# An antibody Fv at the surface of RsfS

The target was ribosomal silencing factor RsfS from Alloprevotella tannerae: MNSTPEIVNTIVQGMQEKKAFDVTIVDLRKIDTAPAEYFVLCNAGSPQQVEAVAGSVSDETRKALNERPAAAAGLDNAQWVAMDYGTVMVHIFLPEMREFYALESLWEDAEIKEIPNQD

The starting binder was an antibody Fv: VH: QVQLVQSGAEVKKPGSSVKVSCKASGYTFDKYSISWVRQAPGQGLEYLGIINIFFDETNYNEKFKGRVTITADKSTSTAYMELSSLRSEDTAVYYCARDPPIPMAYLDGFDVWGQGTMVTVSS VL: DVVMTQSPLSLPVTLGQPASISCRSSQSIKPTLLYNSLYWFQQRPGQSPRRLIYKISNRDSGVPDRFSGSGSGTDFTLKISRVEAEDVGVYYCMQDTEGPPTFGQGTKLEIK

Predicted starting complex, target first:
């Protein structure tokens, strides 16, 4: 059983491998009503890139940690993909979807950590 | 408050069509989906389909595919369900209900229901 | 499609006594963060369905604590610890995990 920090870090690596941007870790651990310990959010510039990022996250968590998501949604249209890793929820958006739904603001007291984009 | 208000009762002849409206208020309409469920007199609940408002995407129960059409009008915050080729078995109360967008399922689903629309199909 | 089978279909209960409604699914149901896998609804006479329970055991806002949900796999239960007059109605389970959402047949709760 892998630790939540290991899962988060591996998800971020998978996102970065396919050039996802605005990668953001939402720390929900101090919020009793939250559905997970962390959200890990990112943007991709096209549906094709959203799908590629989702596949990279799945591949990286499988290879490095032998972890698979318990569920995934949104793969058909790839405009917004969600992947459930138990304690961590992955969200991969087209930028307009990220802005419209604003998931990081659902819990005002969440701690936000932004990961610098790679070159 | 969050409300779904449906159009009034309809009496229809076999072979015709019916279109039921569901007007939403009290929330941002296109941030949610609208599902449709029916209940024949004295019977249980049966799912018809769903529309995701933002994506304008529908999914229908296979049983009704080809006869049901679900649409939405963002400018009026109104969803519609049209059932064609009506038969006496289609006599039921038709409900709309609010559902979260597909990837946001940890928001509550089927949390708000319309008051129902009785559709009677008789000769 | 997943078939949901409720028992009993008719449940007469004396006021103040407990009631228990069973729901069995044709396939294993596992909750995830993405899907509220099993619901319970109450439909009072002449009214729309009202959600009571989501994700097997979570009470909706405003639902009295005498209502509780439990279960796993294929077997799920709704319990009412002390039945009150306003509890009269039909109770439905529903799964929303696999294929279209599907409902149990309903259990009609009546006061003896």
């Amino acid at each position: 059983m892998n630790s939540t920090p290991e899962i988060v870090n591996t998800i971020v690596q998978g996102m970065q491998e396919k050039k996802a941007f605005d990668v953001t870790i939402v720390d929900l651990r101090k919020i009793d009503t939250a559905p997970a310990e962390y959200f890990v959010l990112c943007n991709a510039g096209s549906p094709q890139q959203v799908e590629a990022v989702a596949g990279s996250v799945s591949d990286e968590t499988r290879k490095a940690l032998n972890e698979r998501p318990a569920a995934a949604a949104g793969l058909d249209n790839a405009q917004w993909v969600a992947m459930d890793y138990g304690t961590v929820m992955v969200h991969i958006f087209l930028p307009e979807m990220r802005e419209f739904y604003a998931l990081e603001s659902l819990w005002e007291d969440a701690e936000i950590k932004e990961i610098p984009n790679q070159d | 408050q969050v409300q779904l208000v449906q159009s009034g009762a309809e009496v229809k002849k076999p072979g015709s069509s019916v279109k039921v409206s569901c007007k939403a208020s009290g929330y941002t309409f296109d941030k949610y989906s609208i599902s449709w469920v029916r209940q024949a007199p004295g019977q249980g609940l049966e799912y018809l389909g769903i529309i995701n408002i933002f994506f304008d995407e529908t999914n229908y129960n296979e049983k009704f595919k080809g006869r049901v059409t679900i649409t939405a009008d963002k400018s009026t915050s109104t969803a519609y369900m049209e059932l064609s080729s009506l038969r006496s078995e289609d006599t039921a109360v038709y409900y709309c209900a609010r559902d979260p967008p597909i990837p946001m399922a940890y928001l509550d689903g089927f949390d708000v229901w319309g008051q129902g629309t009785m559709v009677t199909v008789s000769s | 499609d997943v078939v949901m089978t409720q028992s009993p279909l008719s449940l007469p209960v004396t006021l103040g006594q407990p009631a228990s409604i069973s729901c069995r699914s044709s396939q294993s149901i596992k909750p995830t963060l993405l899907y509220n896998s099993l619901y319970w609804f109450q439909q009072r006479p002449g009214q729309s369905p009202r959600r009571l329970i989501y994700k097997i055991s979570n009470r909706d806002s405003g639902v009295p604590d005498r209502f509780s949900g439990s279960g796993s796999g294929t077997d799920f239960t709704l319990k009412i610890s002390r039945v009150e007059a306003e509890d009269v109605g039909v109770y439905y389970c529903m799964q929303d995990t696999e294929g279209p959402p599907t409902f149990g047949q309903g259990t009609k709760l009546e006061i003896k």

Nothing was measured in the laboratory; all structures and effects on binding were computed. Numbering is sequential along each chain, and binder residues are marked VH or VL.

The site on RsfS was largely hydrophobic. CDR-H1 and CDR-H2 met its helical residues Met97, Phe100 and Tyr101, while CDR-H3 lay across Trp80 and reached Leu103, Met89 and His91. CDR-L1 covered a patch of strand around target Ala71, Ala72 and Ala82. Hydrogen bonds involved target Asn77, Asp84, His91 and the backbone of Phe100.

## CDR-H3 and its flanking loops

Round 1 combined VH Asp30Trp with VH Tyr106Thr, and the predicted effect was far weaker binding. VH Asp30 had rested against target Phe100. VH Tyr106 had fitted among target Pro35, Phe39, Met89 and His91, forming a hydrogen bond to the histidine. Threonine was probably too short to fill that space, but the variant could not be placed reliably on the target, and either replacement could have been responsible. The starting Fv remained the working design.

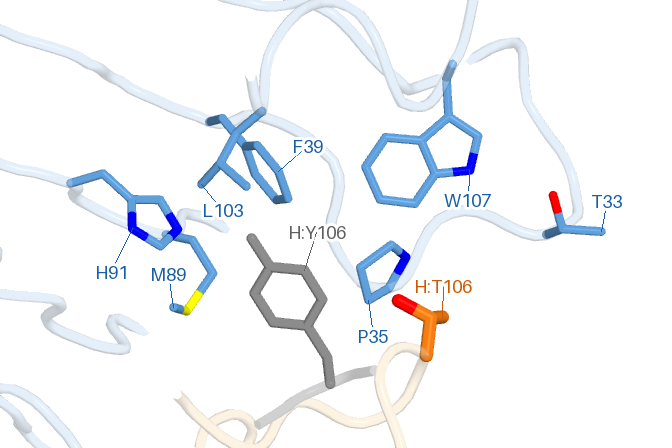
VH Tyr106Thr is overlaid on the earlier pose, with the old side chain gray, the new one orange, and target residues including Pro35, Phe39, Met89 and His91 blue. Each close-up shows one of several predicted models, with close polar atoms joined by dashes; the description keeps to bonds found in a majority of the models.

Round 2 introduced VH Ile102Pro, and the variant was predicted to bind far more strongly than the working design. Both isoleucine and proline only grazed target Ala73, so direct contact did not explain the gain. Proline restricts backbone rotation, and here, between VH Pro101 and Pro103, it may have held CDR-H3 in a shape suited to the site. The replacement was carried forward.

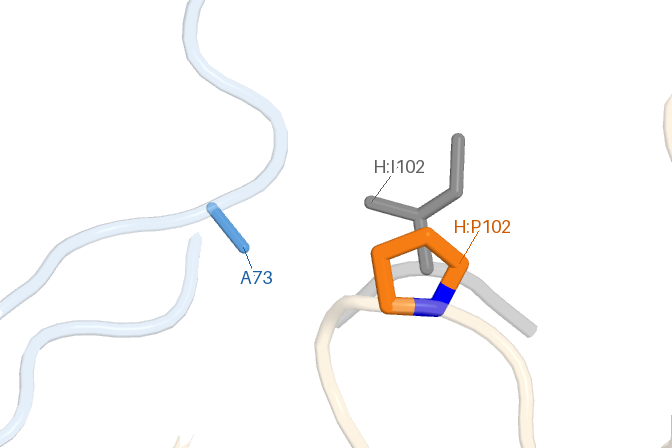
VH Ile102Pro is shown beside target Ala73.

In round 3, VH Pro103Ile with VL Leu33Ile greatly lowered predicted binding. VH Ile103 met target Trp80, as the proline had. VL Ile33 kept the leucine's contacts with target Pro35, Asp84 and Met89, including its backbone hydrogen bond to Asp84, and added Ala36 and Gly86. CDR-H3, however, lost contacts: VH Pro101 left target Trp80, VH Met104 left target Leu103, and VH Tyr106 left target Met89. Isoleucine branches close to the backbone, and at either position it may have disturbed how the loops sat. Neither replacement was kept.

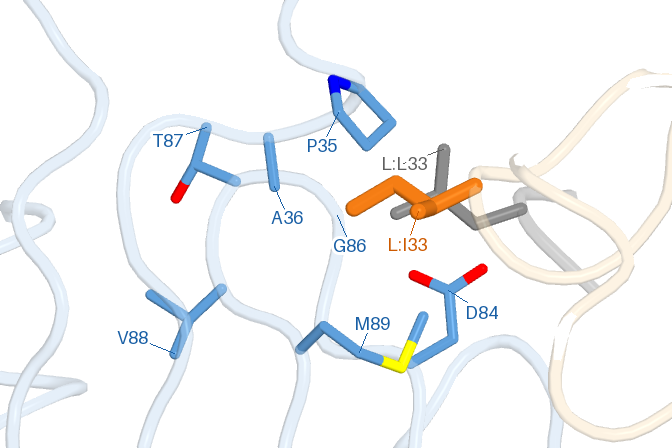
VL Leu33Ile is shown with target Pro35, Ala36, Asp84, Gly86 and Met89.

## The helical edge and the alanine patch

With VH Phe54Val and VH Met104Phe present in round 4, the binder's hold was expected to loosen greatly. VH Val54 still touched target Met97 and Phe100, and VH Phe104 retained the methionine's partners, target Trp80, Tyr101 and Leu103. The losses lay in CDR-L1, where VL Thr32 parted from target Ala70 and VL Tyr35 lost a hydrogen bond to the backbone of target Ala72. A rigid ring in place of flexible methionine may have shifted the Fv, although this round alone could not separate the replacements. The pair was dropped.

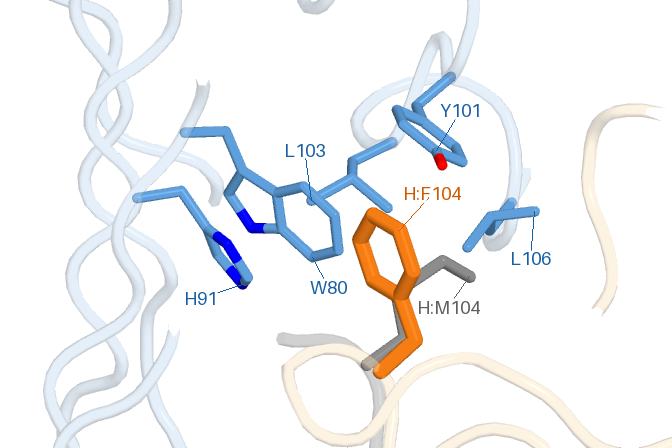
VH Met104Phe is shown among target Trp80, His91, Tyr101 and Leu103.

Round 5 tested VH Phe54Val alone, and the computed result was binding of about the same strength. Valine preserved the contacts with target Met97 and Phe100 and added Tyr101. That tyrosine also gained a backbone hydrogen bond from VH Lys31 and contact with VH Pro101. An aromatic ring thus seemed unnecessary at VH position 54, which pointed to VH Met104Phe as the likelier liability in round 4. The working design retained VH Phe54.

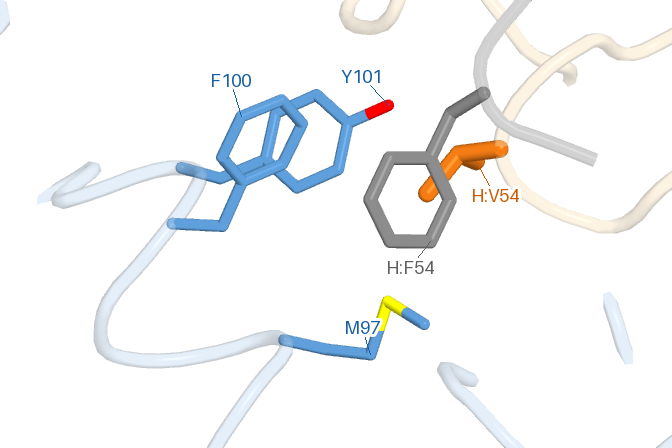
VH Phe54Val is shown with target Met97, Phe100 and Tyr101.

Round 6 paired VH Asp30Leu with VL Thr32Leu, giving a variant computed to bind far less strongly than the working design. VH Asp30 had touched target Phe100, and VL Thr32 had lain against target Ala70 and Ala71. Leucine would seem a natural partner for these nonpolar residues, yet no dependable model of the complex emerged, leaving the cause unresolved. Both replacements were discarded.

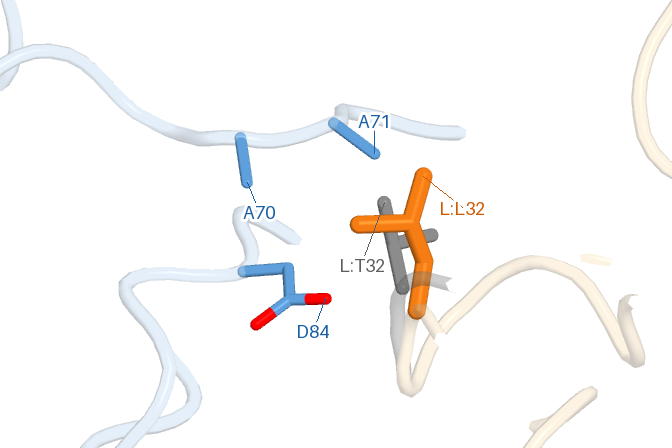
VL Thr32Leu is shown near target Ala70, Ala71 and Asp84.

## The surface around target Trp80 and the rim of the site

In round 7, VH Pro103Met with VH Met104Ile raised predicted binding. VH Pro103 had touched only target Trp80, whereas methionine also reached Ala73, Gly74 and Ala82. Its flexible, unbranched side chain plausibly suited the space that these small residues left beside the indole ring. VH Ile104 kept target Trp80 and Leu103 but gave up Tyr101. The wider reach of VH Met103 offered an explanation, though the two contributions were not separated. Both entered the working design.

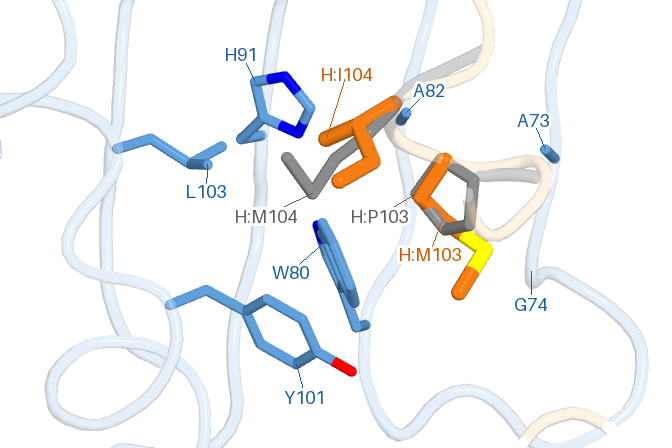
VH Pro103Met and VH Met104Ile are shown with target Ala73, Gly74, Trp80, Ala82, Tyr101 and Leu103.

Once VH Asp30Met and VH Met103Leu were introduced in round 8, the modelled grip on RsfS became much looser. VH Met30 still met target Phe100, and VH Leu103 still met target Ala73, Gly74, Trp80 and Ala82, so the contacts did not account for the decline. A poorer fit of branched leucine and the loss of the aspartate's charge were both possible causes. The working design was unchanged.

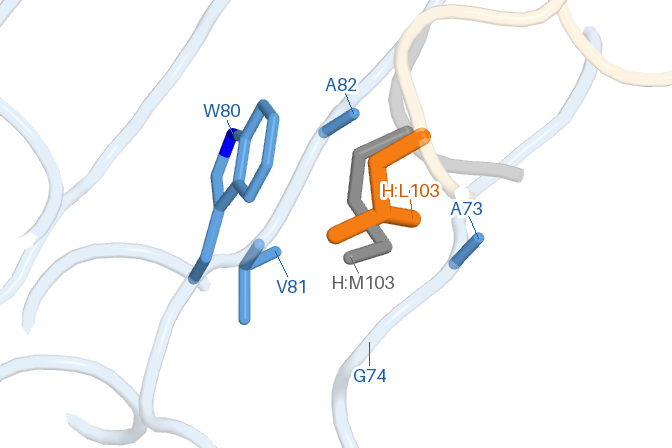
VH Met103Leu is shown with target Ala73, Gly74, Trp80 and Ala82.

Round 9 combined VH Pro102Phe with VH Met103Pro, and the expected effect was far weaker binding. VH Phe102 took over target Ala73, Gly74 and Trp80, while VH Pro103 made no lasting contact. VH Pro101 gained target Tyr101, and VH Tyr106 exchanged target Met89 for Trp107. Meanwhile VH Ile104 lost target Leu103, and VL Tyr35 lost its hydrogen bond to target Ala72. Moving the large side chain one place along the loop apparently rearranged its neighbours, and the pair was not retained.

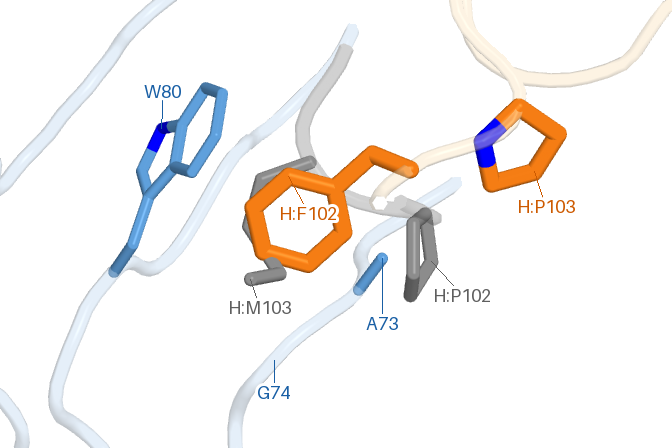
VH Pro102Phe and VH Met103Pro are shown with target Ala73, Gly74 and Trp80, the earlier binder overlaid on the new pose.

The round 10 variant, carrying VH Asp30Phe and VH Glu57Thr, was predicted to bind much less strongly than the working design. VH Phe30 lay against target Phe100, as the aspartate had. VH Glu57 had formed a hydrogen bond with target Asn77, but the shorter threonine found no stable partner. Losing that bond was a plausible cause, although this variant also shared the removal of VH Asp30 with those of rounds 1, 6 and 8. Neither replacement was adopted.

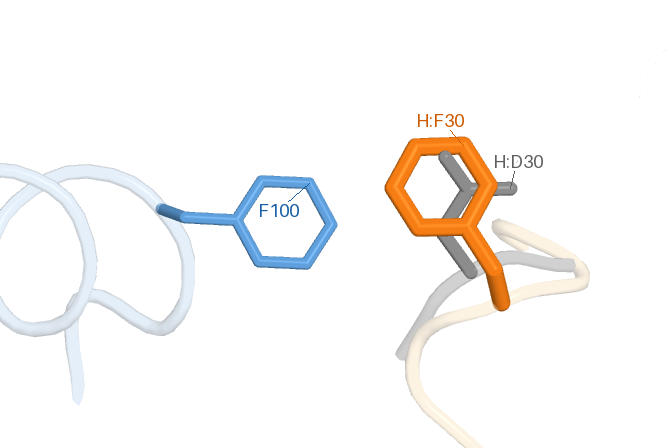
VH Asp30Phe is shown beside target Phe100.

In round 11, VH Pro102Trp with VH Met103Phe sharply lowered computed binding. VH Pro102 had brushed target Ala73, whereas tryptophan, despite its size, made no persistent contact. VH Phe103 kept target Ala73 and Trp80 but lost Gly74 and Ala82. VH Leu107 picked up target Leu106 as VH Ile104 left target Leu103. The loop may have lost both the proline's restraint and the methionine's fit, and the variant was set aside.

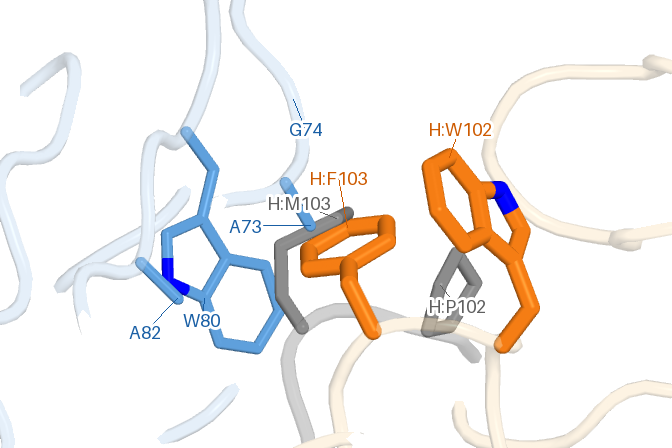
VH Pro102Trp and VH Met103Phe are shown with target Ala73, Gly74, Trp80 and Ala82.

With VH Met103Phe alone in round 12, the binder's hold was predicted to loosen greatly. The ring touched target Ala73, Gly74 and Trp80 but missed Ala82. VH Tyr106 gained target Trp107, while VL Tyr35 lost its hydrogen bond to target Ala72. This single replacement suggested that hydrophobic character was insufficient here, and that a broad ring could not follow the surface as methionine did. VH Met103 stayed.

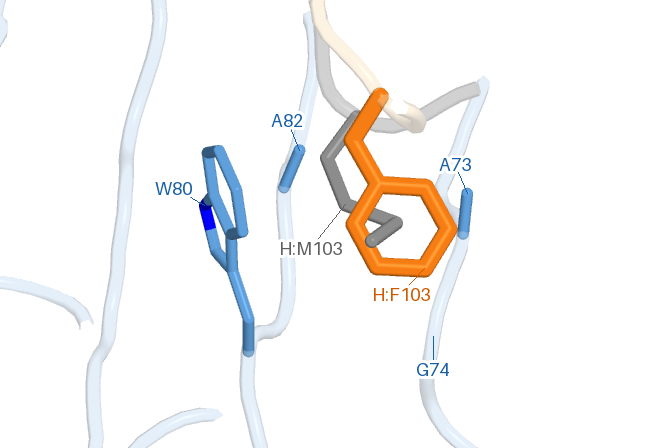
VH Met103Phe is shown with target Ala73, Gly74, Trp80 and Ala82.

## CDR-H2 alongside CDR-H3

Round 13 joined VH Phe54Val to VH Met103Pro, and the predicted result was much weaker binding. VH Val54 kept target Met97 and Phe100 but lost Tyr101, which the phenylalanine had reached in this working design. VH Pro103 touched target Trp80 and Tyr101, giving up Ala73, Gly74 and Ala82, and VH Tyr106 lost its hydrogen bond to target His91. Since the valine had been modelled as neutral in round 5, removal of the methionine was the more probable cause. The pair was rejected.

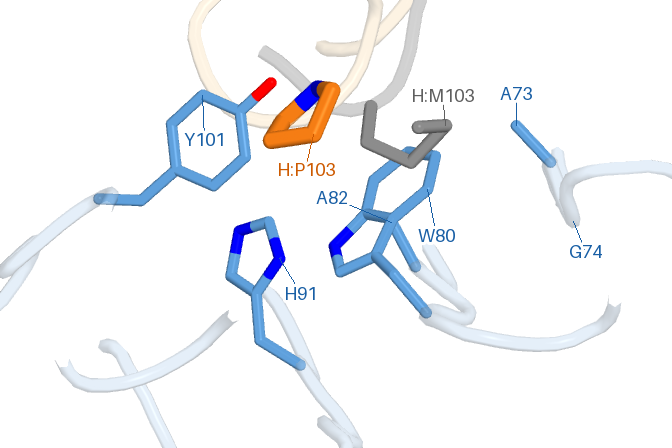
VH Met103Pro is shown with target Ala73, Gly74, Trp80, Ala82, His91 and Tyr101.

Round 14 combined VH Asn52Ile with VH Phe54Val, and the variant was predicted to bind more strongly than the working design. Neither asparagine nor isoleucine at VH position 52 touched the target consistently, and VH Val54 kept target Met97, Phe100 and Tyr101. That tyrosine gained a backbone hydrogen bond from VH Lys31 and contact with VH Ile104, while VL Thr32 lost target Ala71. VH Ile52 may have acted indirectly by reshaping CDR-H2 around the smaller valine, but it was never tested alone. Both replacements were kept.

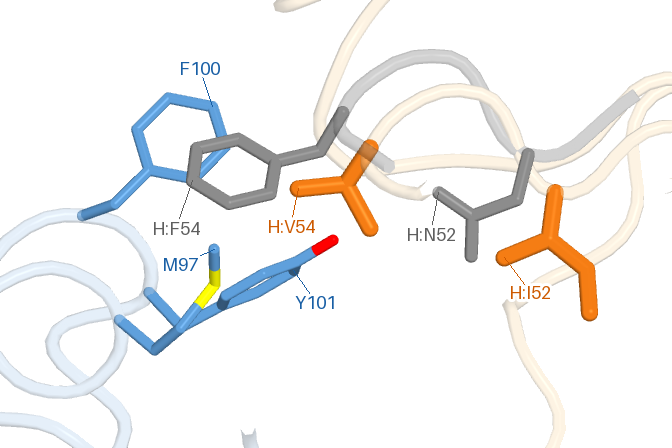
VH Asn52Ile and VH Phe54Val are shown with target Met97, Phe100 and Tyr101.

## The interface as a whole

The round 14 design was the best overall and was predicted to bind far more strongly than the starting Fv, with a confidently modelled interface. It carried Asn52Ile, Phe54Val, Ile102Pro, Pro103Met and Met104Ile, all in VH.

Its sequence was: VH: QVQLVQSGAEVKKPGSSVKVSCKASGYTFDKYSISWVRQAPGQGLEYLGIIIIVFDETNYNEKFKGRVTITADKSTSTAYMELSSLRSEDTAVYYCARDPPPMIAYLDGFDVWGQGTMVTVSS VL: DVVMTQSPLSLPVTLGQPASISCRSSQSIKPTLLYNSLYWFQQRPGQSPRRLIYKISNRDSGVPDRFSGSGSGTDFTLKISRVEAEDVGVYYCMQDTEGPPTFGQGTKLEIK

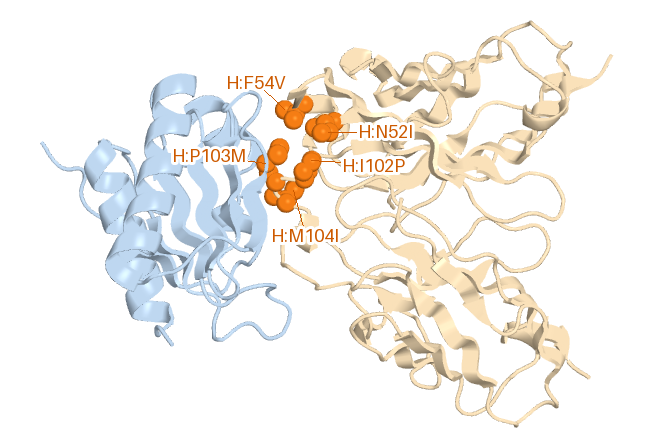
The final complex is shown with the target pale blue, the binder pale orange, and side chains that differ from the start as orange spheres.

At the centre of the site, the predictions favored a restrained CDR-H3 with nonaromatic, hydrophobic side chains over target Trp80. That meant proline at VH 102, flexible methionine at VH 103 reaching target Ala73, Gly74 and Ala82, and isoleucine beside it at VH 104. Against the target's helical edge, a compact valine sufficed at VH 54 and fared best with isoleucine at VH 52.

Around that centre, the favored designs preserved VH Lys31 against target Phe100 and Tyr101, VH Phe55 against target Gln79 and Met97, and VL Leu33 and Leu34 over target Asp84 and Met89. They also kept side chains long enough to form hydrogen bonds, VH Glu57 with target Asn77 and VH Tyr106 with target His91.

The predictions argued most directly against phenylalanine at VH 103. Evidence from paired replacements also counselled against aromatic rings at VH 102 or 104, leucine, isoleucine or a return to proline at VH 103, and hydrophobic substitutes for VH Asp30. In these models, RsfS favored close fit and retained polar contacts over added hydrophobic bulk.